# Side-chain preferences at a minibinder interface with an ArsR-type protein

A tryptophan lies at the center of a largely helical site on the target, a bacterial HTH arsR-type domain-containing protein. An 81-residue minibinder covers this site with its first and third helices. Nothing here has been tested in the laboratory: all structures and effects on binding are computational predictions.

Target sequence: MTVDSAQLAALGDTTRRRIFELIAERPRSVAEITRQVAVSQSAVSQHLKVLKSSRLVRAEPKGASNVYHIDPHGLGQMRAWLDRFWSKTLAAYKQAVETPPEERP

Starting binder: SPAARRALRRLRRFFGIVINLREFLLRAAGADVDEEMKRLRARMEAVLNAAPRKSASTTVSGLQEIFDELRSMARRALDAD

Here is the predicted structure of the unmutated complex.
């Protein structure tokens, strides 16, 4: 079952979330990220592809390599999703609690 | 009830995500909010742990206040530019 927010789904992996956090501290290259995590540069590149496809990060070409930045568009989409889903989530909770208790005669 | 317990688990997971994201974004903006976030997390846990013994309106109101504070903190951090 797919999460309605592509951004929340992309942050479900612990390593990918760590990579995102490193980029949020400051823009970083793949090499810089790789020095800070316990996975190969190839694995870092695959995680960045997922983060980029969800619009959480953007690649900026700098010579022969890319520097990755936080993408405000994806963050905005995630905030918008949370705002929409928040009222829905609270309403579902209220309805579940207010359903008459019939579990025990 | 089982439905209420399921709804509470979803709500707890949802607010965990919300708080983690808001803290993350505030830190990315350079804000030092460690103590404020610690208090908000404690408030969230108190509201959620009490939820089975409280009316839905009480629980919803408490979470609404926390959510509004999180939004206000993010707004202030951006406006401090």
């Amino acid at each position: 079952m797919t999460v309605d927010s592509a951004q929340l789904a992309a942050l479900g992996d612990t390593t990918r979330r760590r990579i995102f956090e490193l980029i949020a501290e400051r823009p970083r290259s793949v090499a810089e990220i790789t020095r800070q995590v316990a996975v190969s540069q190839s694995a870092v590149s695959q995680h960045l592809k997922v983060l980029k496809s969800s619009r959480l990060v953007r690649a900026e070409p700098k010579g022969a390599s890319n520097v990755y930045h936080i993408d405000p568009h994806g963050l905005g989409q995630m905030r918008a999703w949370l705002d929409r889903f928040w009222s829905k989530t609270l309403a579902a909770y209220k309805q579940a609690v207010e359903t008459p208790p019939e579990e025990r005669p | 009830s089982p439905a209420a317990r399921r709804a509470l688990r979803r709500l707890r997971r949802f607010f965990g995500i919300v708080i983690n994201l808001r803290e993350f974004l505030l830190r990315a903006a350079g804000a030092d909010v460690d103590e404020e976030m610690k208090r908000l997390r404690a408030r969230m846990e108190a509201v959620l742990n009490a939820a089975p013994r409280k009316s839905a309106s009480t629980t919803v109101s408490g979470l609404q206040e926390i959510f509004d504070e999180l939004r206000s903190m993010a707004r202030r951090a951006l406006d401090a530019d």

All mutations are in the binder. Each mutant is compared with its parent, the best design up to that point.

## Helix 1 and the target's N-terminal region

I17T replaces an isoleucine that only grazes target L8. Predicted affinity is essentially unchanged, and the parent stays. The threonine rests against L8, but that contact brings no evident advantage.

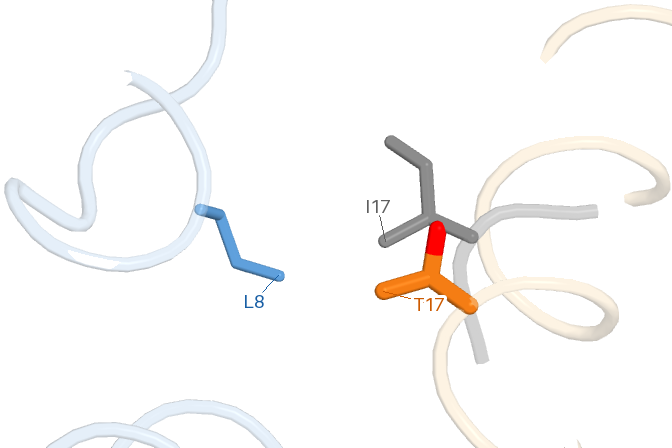
I17T beside target L8, with the old side chain in gray, the new one in orange and target residues in blue. Each close-up shows one of several predicted models, with close polar atoms joined by dashes; only those that persist from model to model count as bonds in the text.

L21D+F24L alters a leucine lying against target M78 and L82 and a phenylalanine covering target F20, E21 and A24. The mutant ranks about level with the parent and is not kept. The aspartate retains both neighbors, while the new leucine reaches only F20. The contacts do not explain why a charge is tolerated in such nonpolar surroundings.

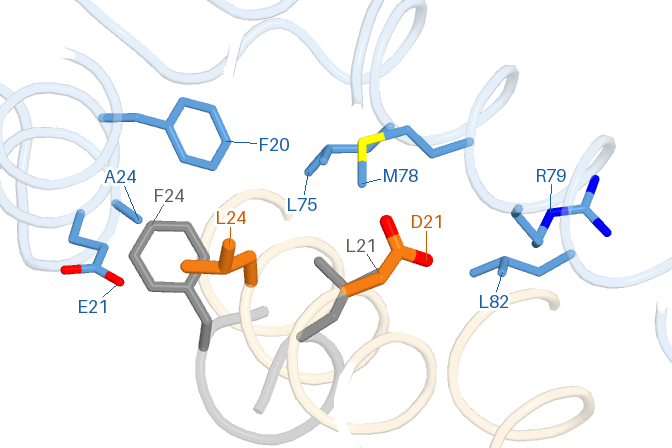
L21D+F24L with target F20, E21, A24, L75, M78, R79 and L82.

## The flanks of the interface

A7V enlarges a helix 1 alanine that sits against target Y93. The mutation is predicted to impair binding and is dropped. No reliable pose emerges, so the cause is uncertain, although valine's lower helix propensity could contribute in this parent.

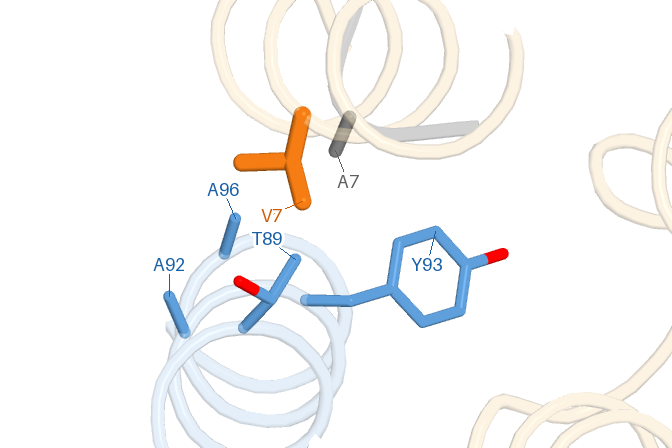
A7V near target T89, A92, Y93 and A96.

A28G+Q64M changes two residues with marginal contacts, the alanine to target A24 and the glutamine to target W86 and L90. This pair ranks worse and is set aside. The complex cannot be modelled with confidence, and this mutant alone cannot apportion the loss between its mutations.

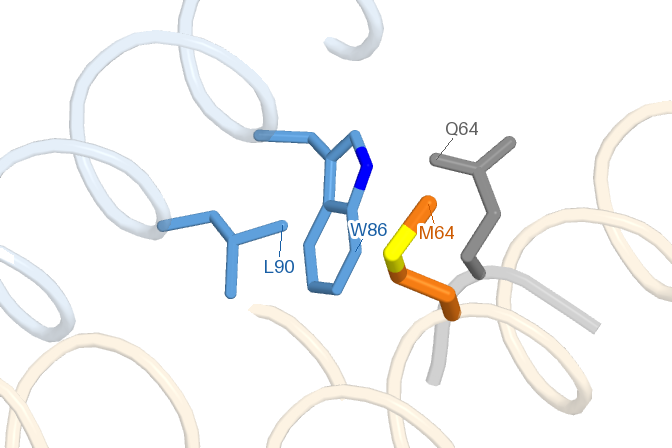
Q64M, one mutation of the pair, with target W86 and L90.

D81M replaces the binder's C-terminal aspartate, a loop residue with no consistent target contact. Predicted affinity increases, and the mutant becomes the parent. The methionine settles against target I70, P72 and L75, suggesting that a flexible nonpolar chain can use a hydrophobic patch unsuited to aspartate. Elsewhere, binder L78 meets target R79, binder L21 leaves target M78, and binder R6 approaches the like charge of target R104.

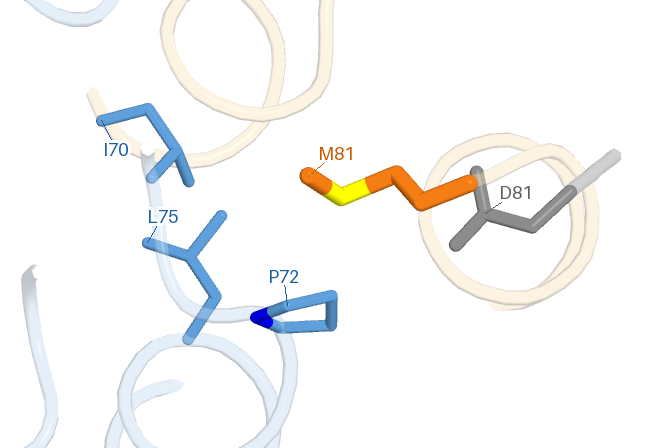
D81M with target I70, P72 and L75, the old binder superimposed on the new pose.

## Around target D83 and W86

R71S shortens a helix 3 arginine that scarcely reaches target D83. The change is computed to be neutral and is not adopted. Serine forms a hydrogen bond to D83, and binder R6 moves away from target R104, but binder R75 now lies near the similarly charged target R79. These effects may cancel.

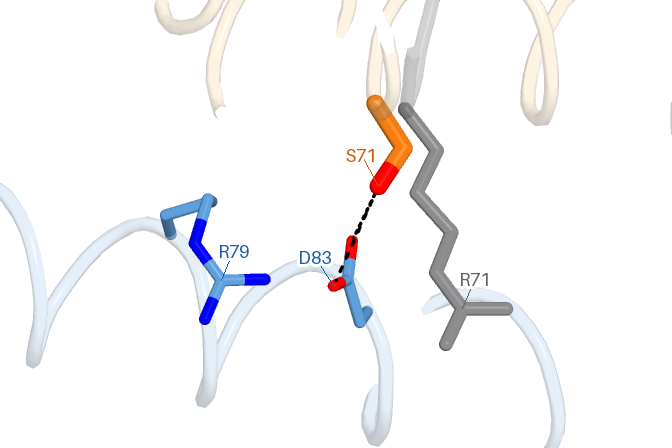
R71S with target R79 and D83.

Q64E puts a charge on the helix 3 residue that brushes target W86 and L90. It is expected to hurt binding, so glutamine stays. The glutamate lies against L90, and the cost of stripping water from a carboxylate beside nonpolar groups may outweigh the closer fit.

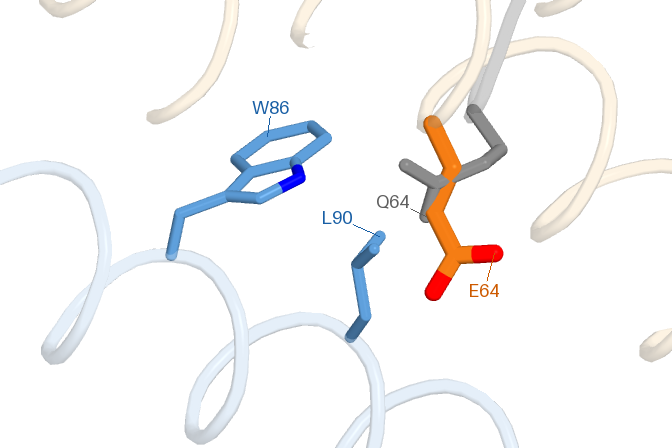
Q64E beside target W86 and L90.

R22K exchanges one basic residue for another in helix 1, where the parent's arginine contacts target L82 and forms a salt bridge with target D83. The mutant ranks better and is carried forward. Lysine preserves both interactions, so the local contacts do not explain the gain. Binder R6 is no longer close to target R104, which might ease some repulsion.

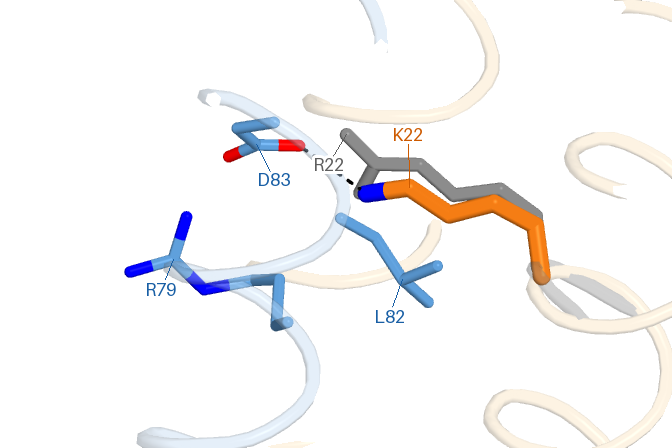
R22K with target R79, L82 and D83.

F67L+R71F changes two helix 3 residues that both touch target D83 in this parent, with the phenylalanine also meeting target W86. Predicted affinity decreases sharply, and the pair is rejected. There is no dependable pose to inspect. Losing an aromatic partner for W86 and placing a nonpolar ring by D83 are both plausible causes, but they cannot be separated.

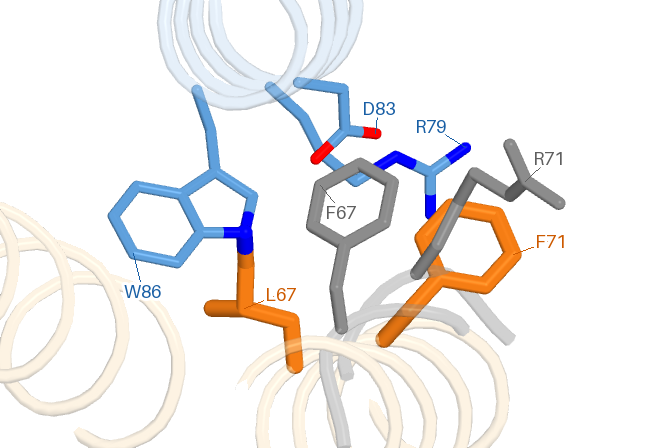
F67L+R71F with target R79, D83 and W86.

## The patch around target L75

M81R swaps the terminal methionine, which covers target I70, P72 and L75, for arginine. The swap is computed to be strongly unfavorable, and methionine is retained. Arginine finds no lasting contact. Although binder L21 regains target M78, binder V18 loses target F85 and W86, and binder K22 loses target L82. With aspartate and arginine both ranking below methionine, this patch appears to prefer a nonpolar chain to either charge.

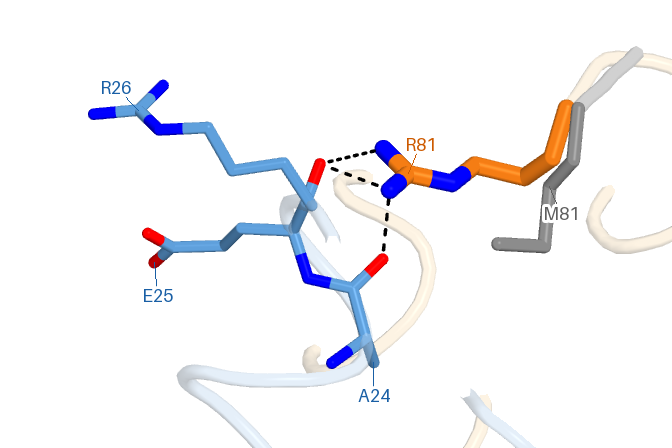
M81R with target A24, E25 and R26, the old binder superimposed on the new pose.

L25Y introduces an aromatic ring where a helix 1 leucine lies against target M78 and R79. The mutant ranks far worse and is discarded. Its binding mode is unresolved, but tyrosine may be too large or too polar for the space that leucine fills.

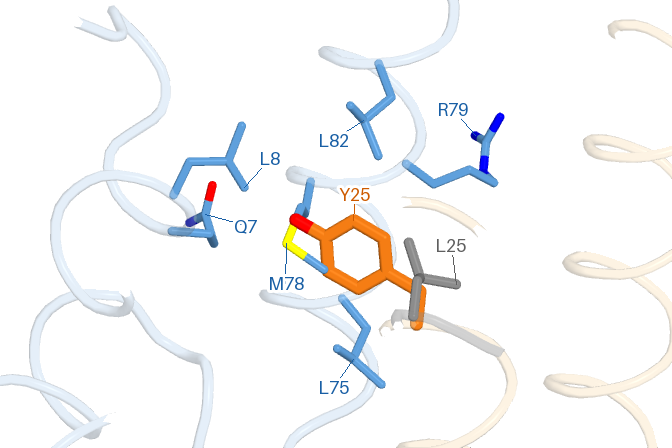
L25Y overlaid on the parent's pose, with target Q7, L8, L75, M78, R79 and L82.

A28G, now on its own, removes a methyl group that in this parent contacts target F20 and L75. Predicted affinity decreases, so alanine remains. Glycine makes only glancing contact with target F20, A24, I70 and L75. Reduced packing and a more flexible helix are likely reasons, and the mutation may also have contributed to the result for A28G+Q64M.

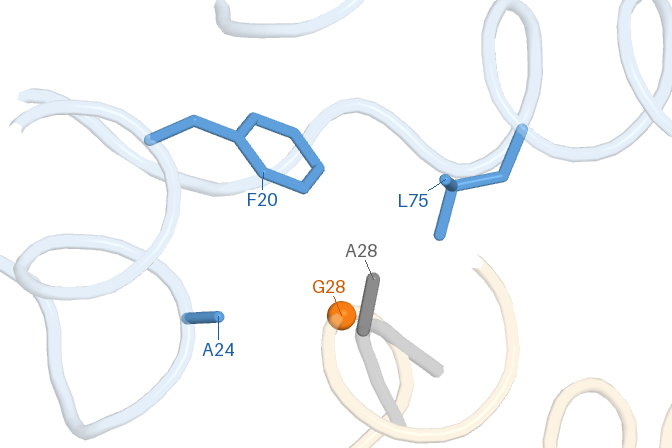
A28G with target F20, A24 and L75.

## The aromatic center

F15A trims a helix 1 phenylalanine that leans on target W86. The mutation is predicted to improve binding greatly and gives the next parent. Alanine still touches W86, and binder L11 now reaches it too, while binder F67 loses contact with target D83. The large ring may have crowded the tryptophan, whereas a methyl group could let the neighboring helix surface fit around it.

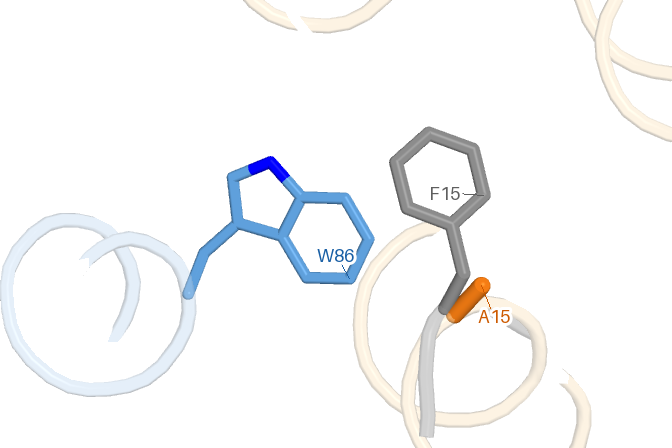
F15A beside target W86.

F14K+R71S replaces a phenylalanine touching target M1, F85 and T89, together with an arginine that now forms a salt bridge to target D83. The combination is expected to help, and both mutations are kept. Lysine stays against F85 and T89, presumably through its methylene groups, and serine hydrogen-bonds to D83. Binder L21 recovers target M78, while binder R75 approaches the positive charge of target R79. The earlier neutral result for R71S points toward F14K, but it came from a different parent, so the credit stays with the pair.

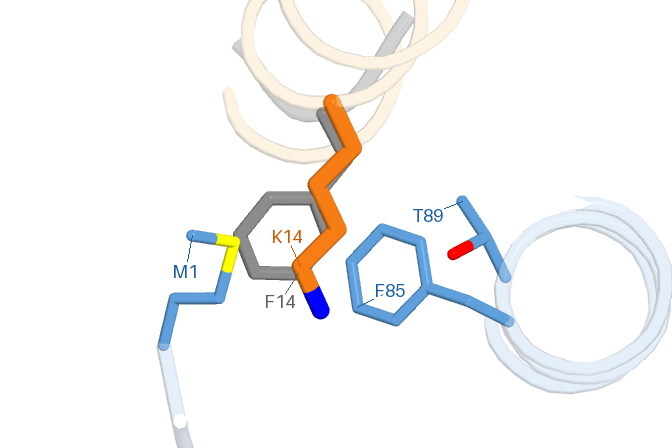
F14K, one mutation of the pair, with target M1, F85 and T89.

## Around target Y93

V60T substitutes a hydroxyl for one methyl of a helix 3 valine that contacts target L90. Predicted affinity holds steady, and valine is retained. Threonine touches target Y93 as well as L90, and its similar shape probably accounts for the tolerance.

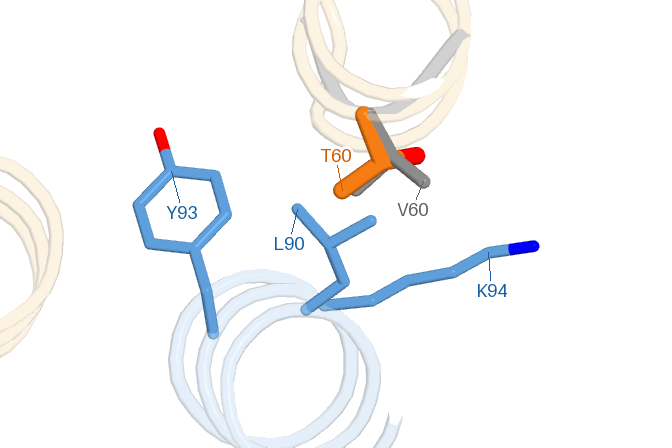
V60T with target L90, Y93 and K94.

A7V+V60E alters the alanine beside target Y93 and the valine beside target L90. The mutant ranks about the same as the parent and does not replace it. Both contacts persist, and the new valine adds target A96. Binder A56 trades target K94 and E98 for Y93, which binder L8 loses. Since A7V alone is computed to be unfavorable in the starting design, its effect seems to depend on the surrounding sequence.

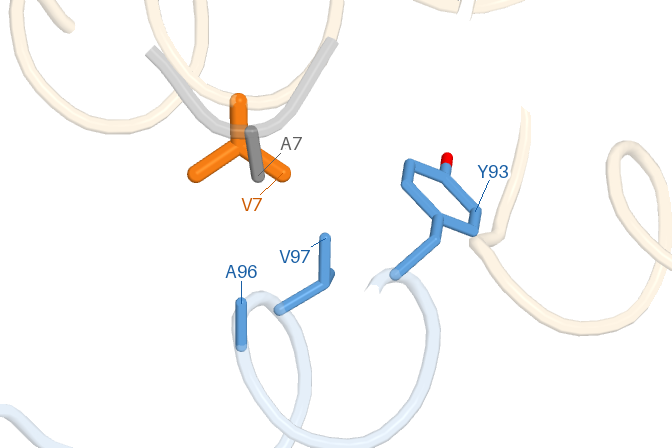
A7V, one mutation of the pair, with target Y93, A96 and V97.

A7Y places a much larger side chain at the same position next to target Y93. The computed effect is negligible, and alanine stays. Tyrosine contacts target A96 instead, and binder S57 gains a hydrogen bond to target E98. This edge apparently has room for a ring without rewarding it.

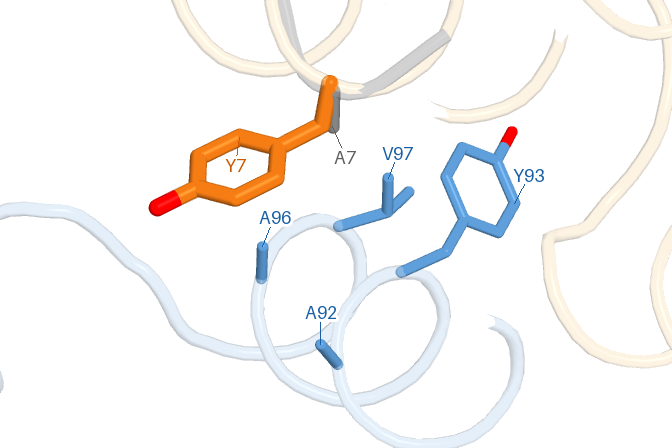
A7Y with target A92, Y93, A96 and V97.

A56Y enlarges a helix 3 alanine that meets target K94, V97 and E98. It is expected neither to help nor to hurt, leaving the parent in place. Tyrosine keeps the same neighbors, and binder V60 picks up target Y93. Much of the added ring may simply face solvent.

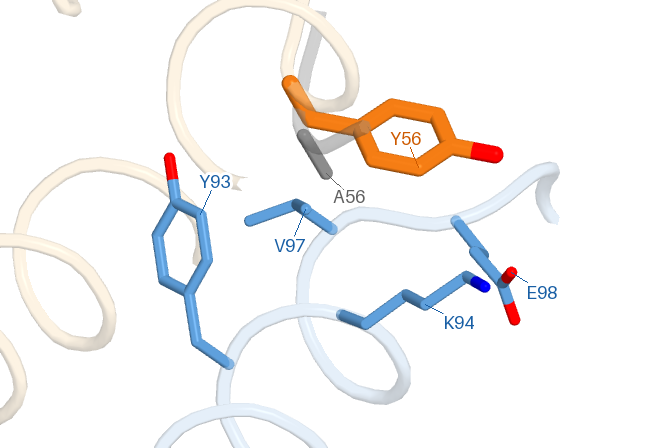
A56Y with target Y93, K94, V97 and E98.

## The whole interface

The best design carries F14K+F15A+R22K+R71S+D81M. It ranks far better than the starting binder, and its interface is predicted with confidence.

Final binder: SPAARRALRRLRRKAGIVINLKEFLLRAAGADVDEEMKRLRARMEAVLNAAPRKSASTTVSGLQEIFDELSSMARRALDAM

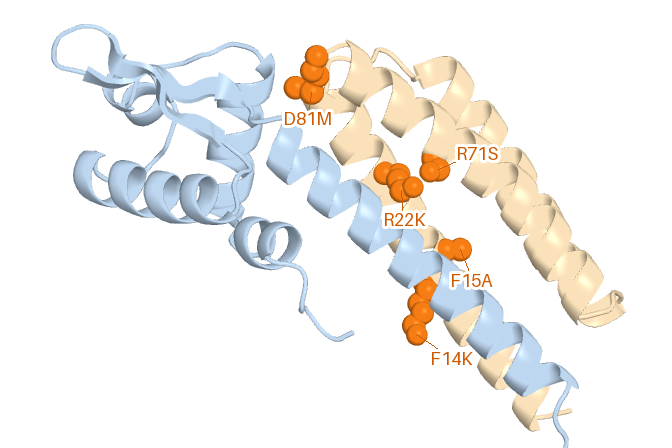
The final complex, with the target in pale blue, the binder in pale orange and side chains that differ from the start as orange spheres.

The predictions favor a mostly nonpolar binder face fitted around target W86, formed by L11, V18, L63 and F67, with a small alanine rather than phenylalanine at position 15. Toward target F20, L75 and M78, they favor leucine at binder position 25 and alanine at 28, with methionine at 81 extending coverage to target I70 and P72. Target D83 takes polar partners: lysine ranks above arginine at binder position 22, and serine at 71 is favored together with lysine at 14. Binder positions 17, 56 and 60 tolerate the substitutions tried, as do 21 and 24 when changed together, while tolerance at 7 appears to depend on context.

The predictions disfavor a charge at binder position 81, glutamate at 64, tyrosine at 25, glycine at 28 and the F67L+R71F pair. Overall, they reward side chains that match the local size and polarity of the target more than they reward added bulk.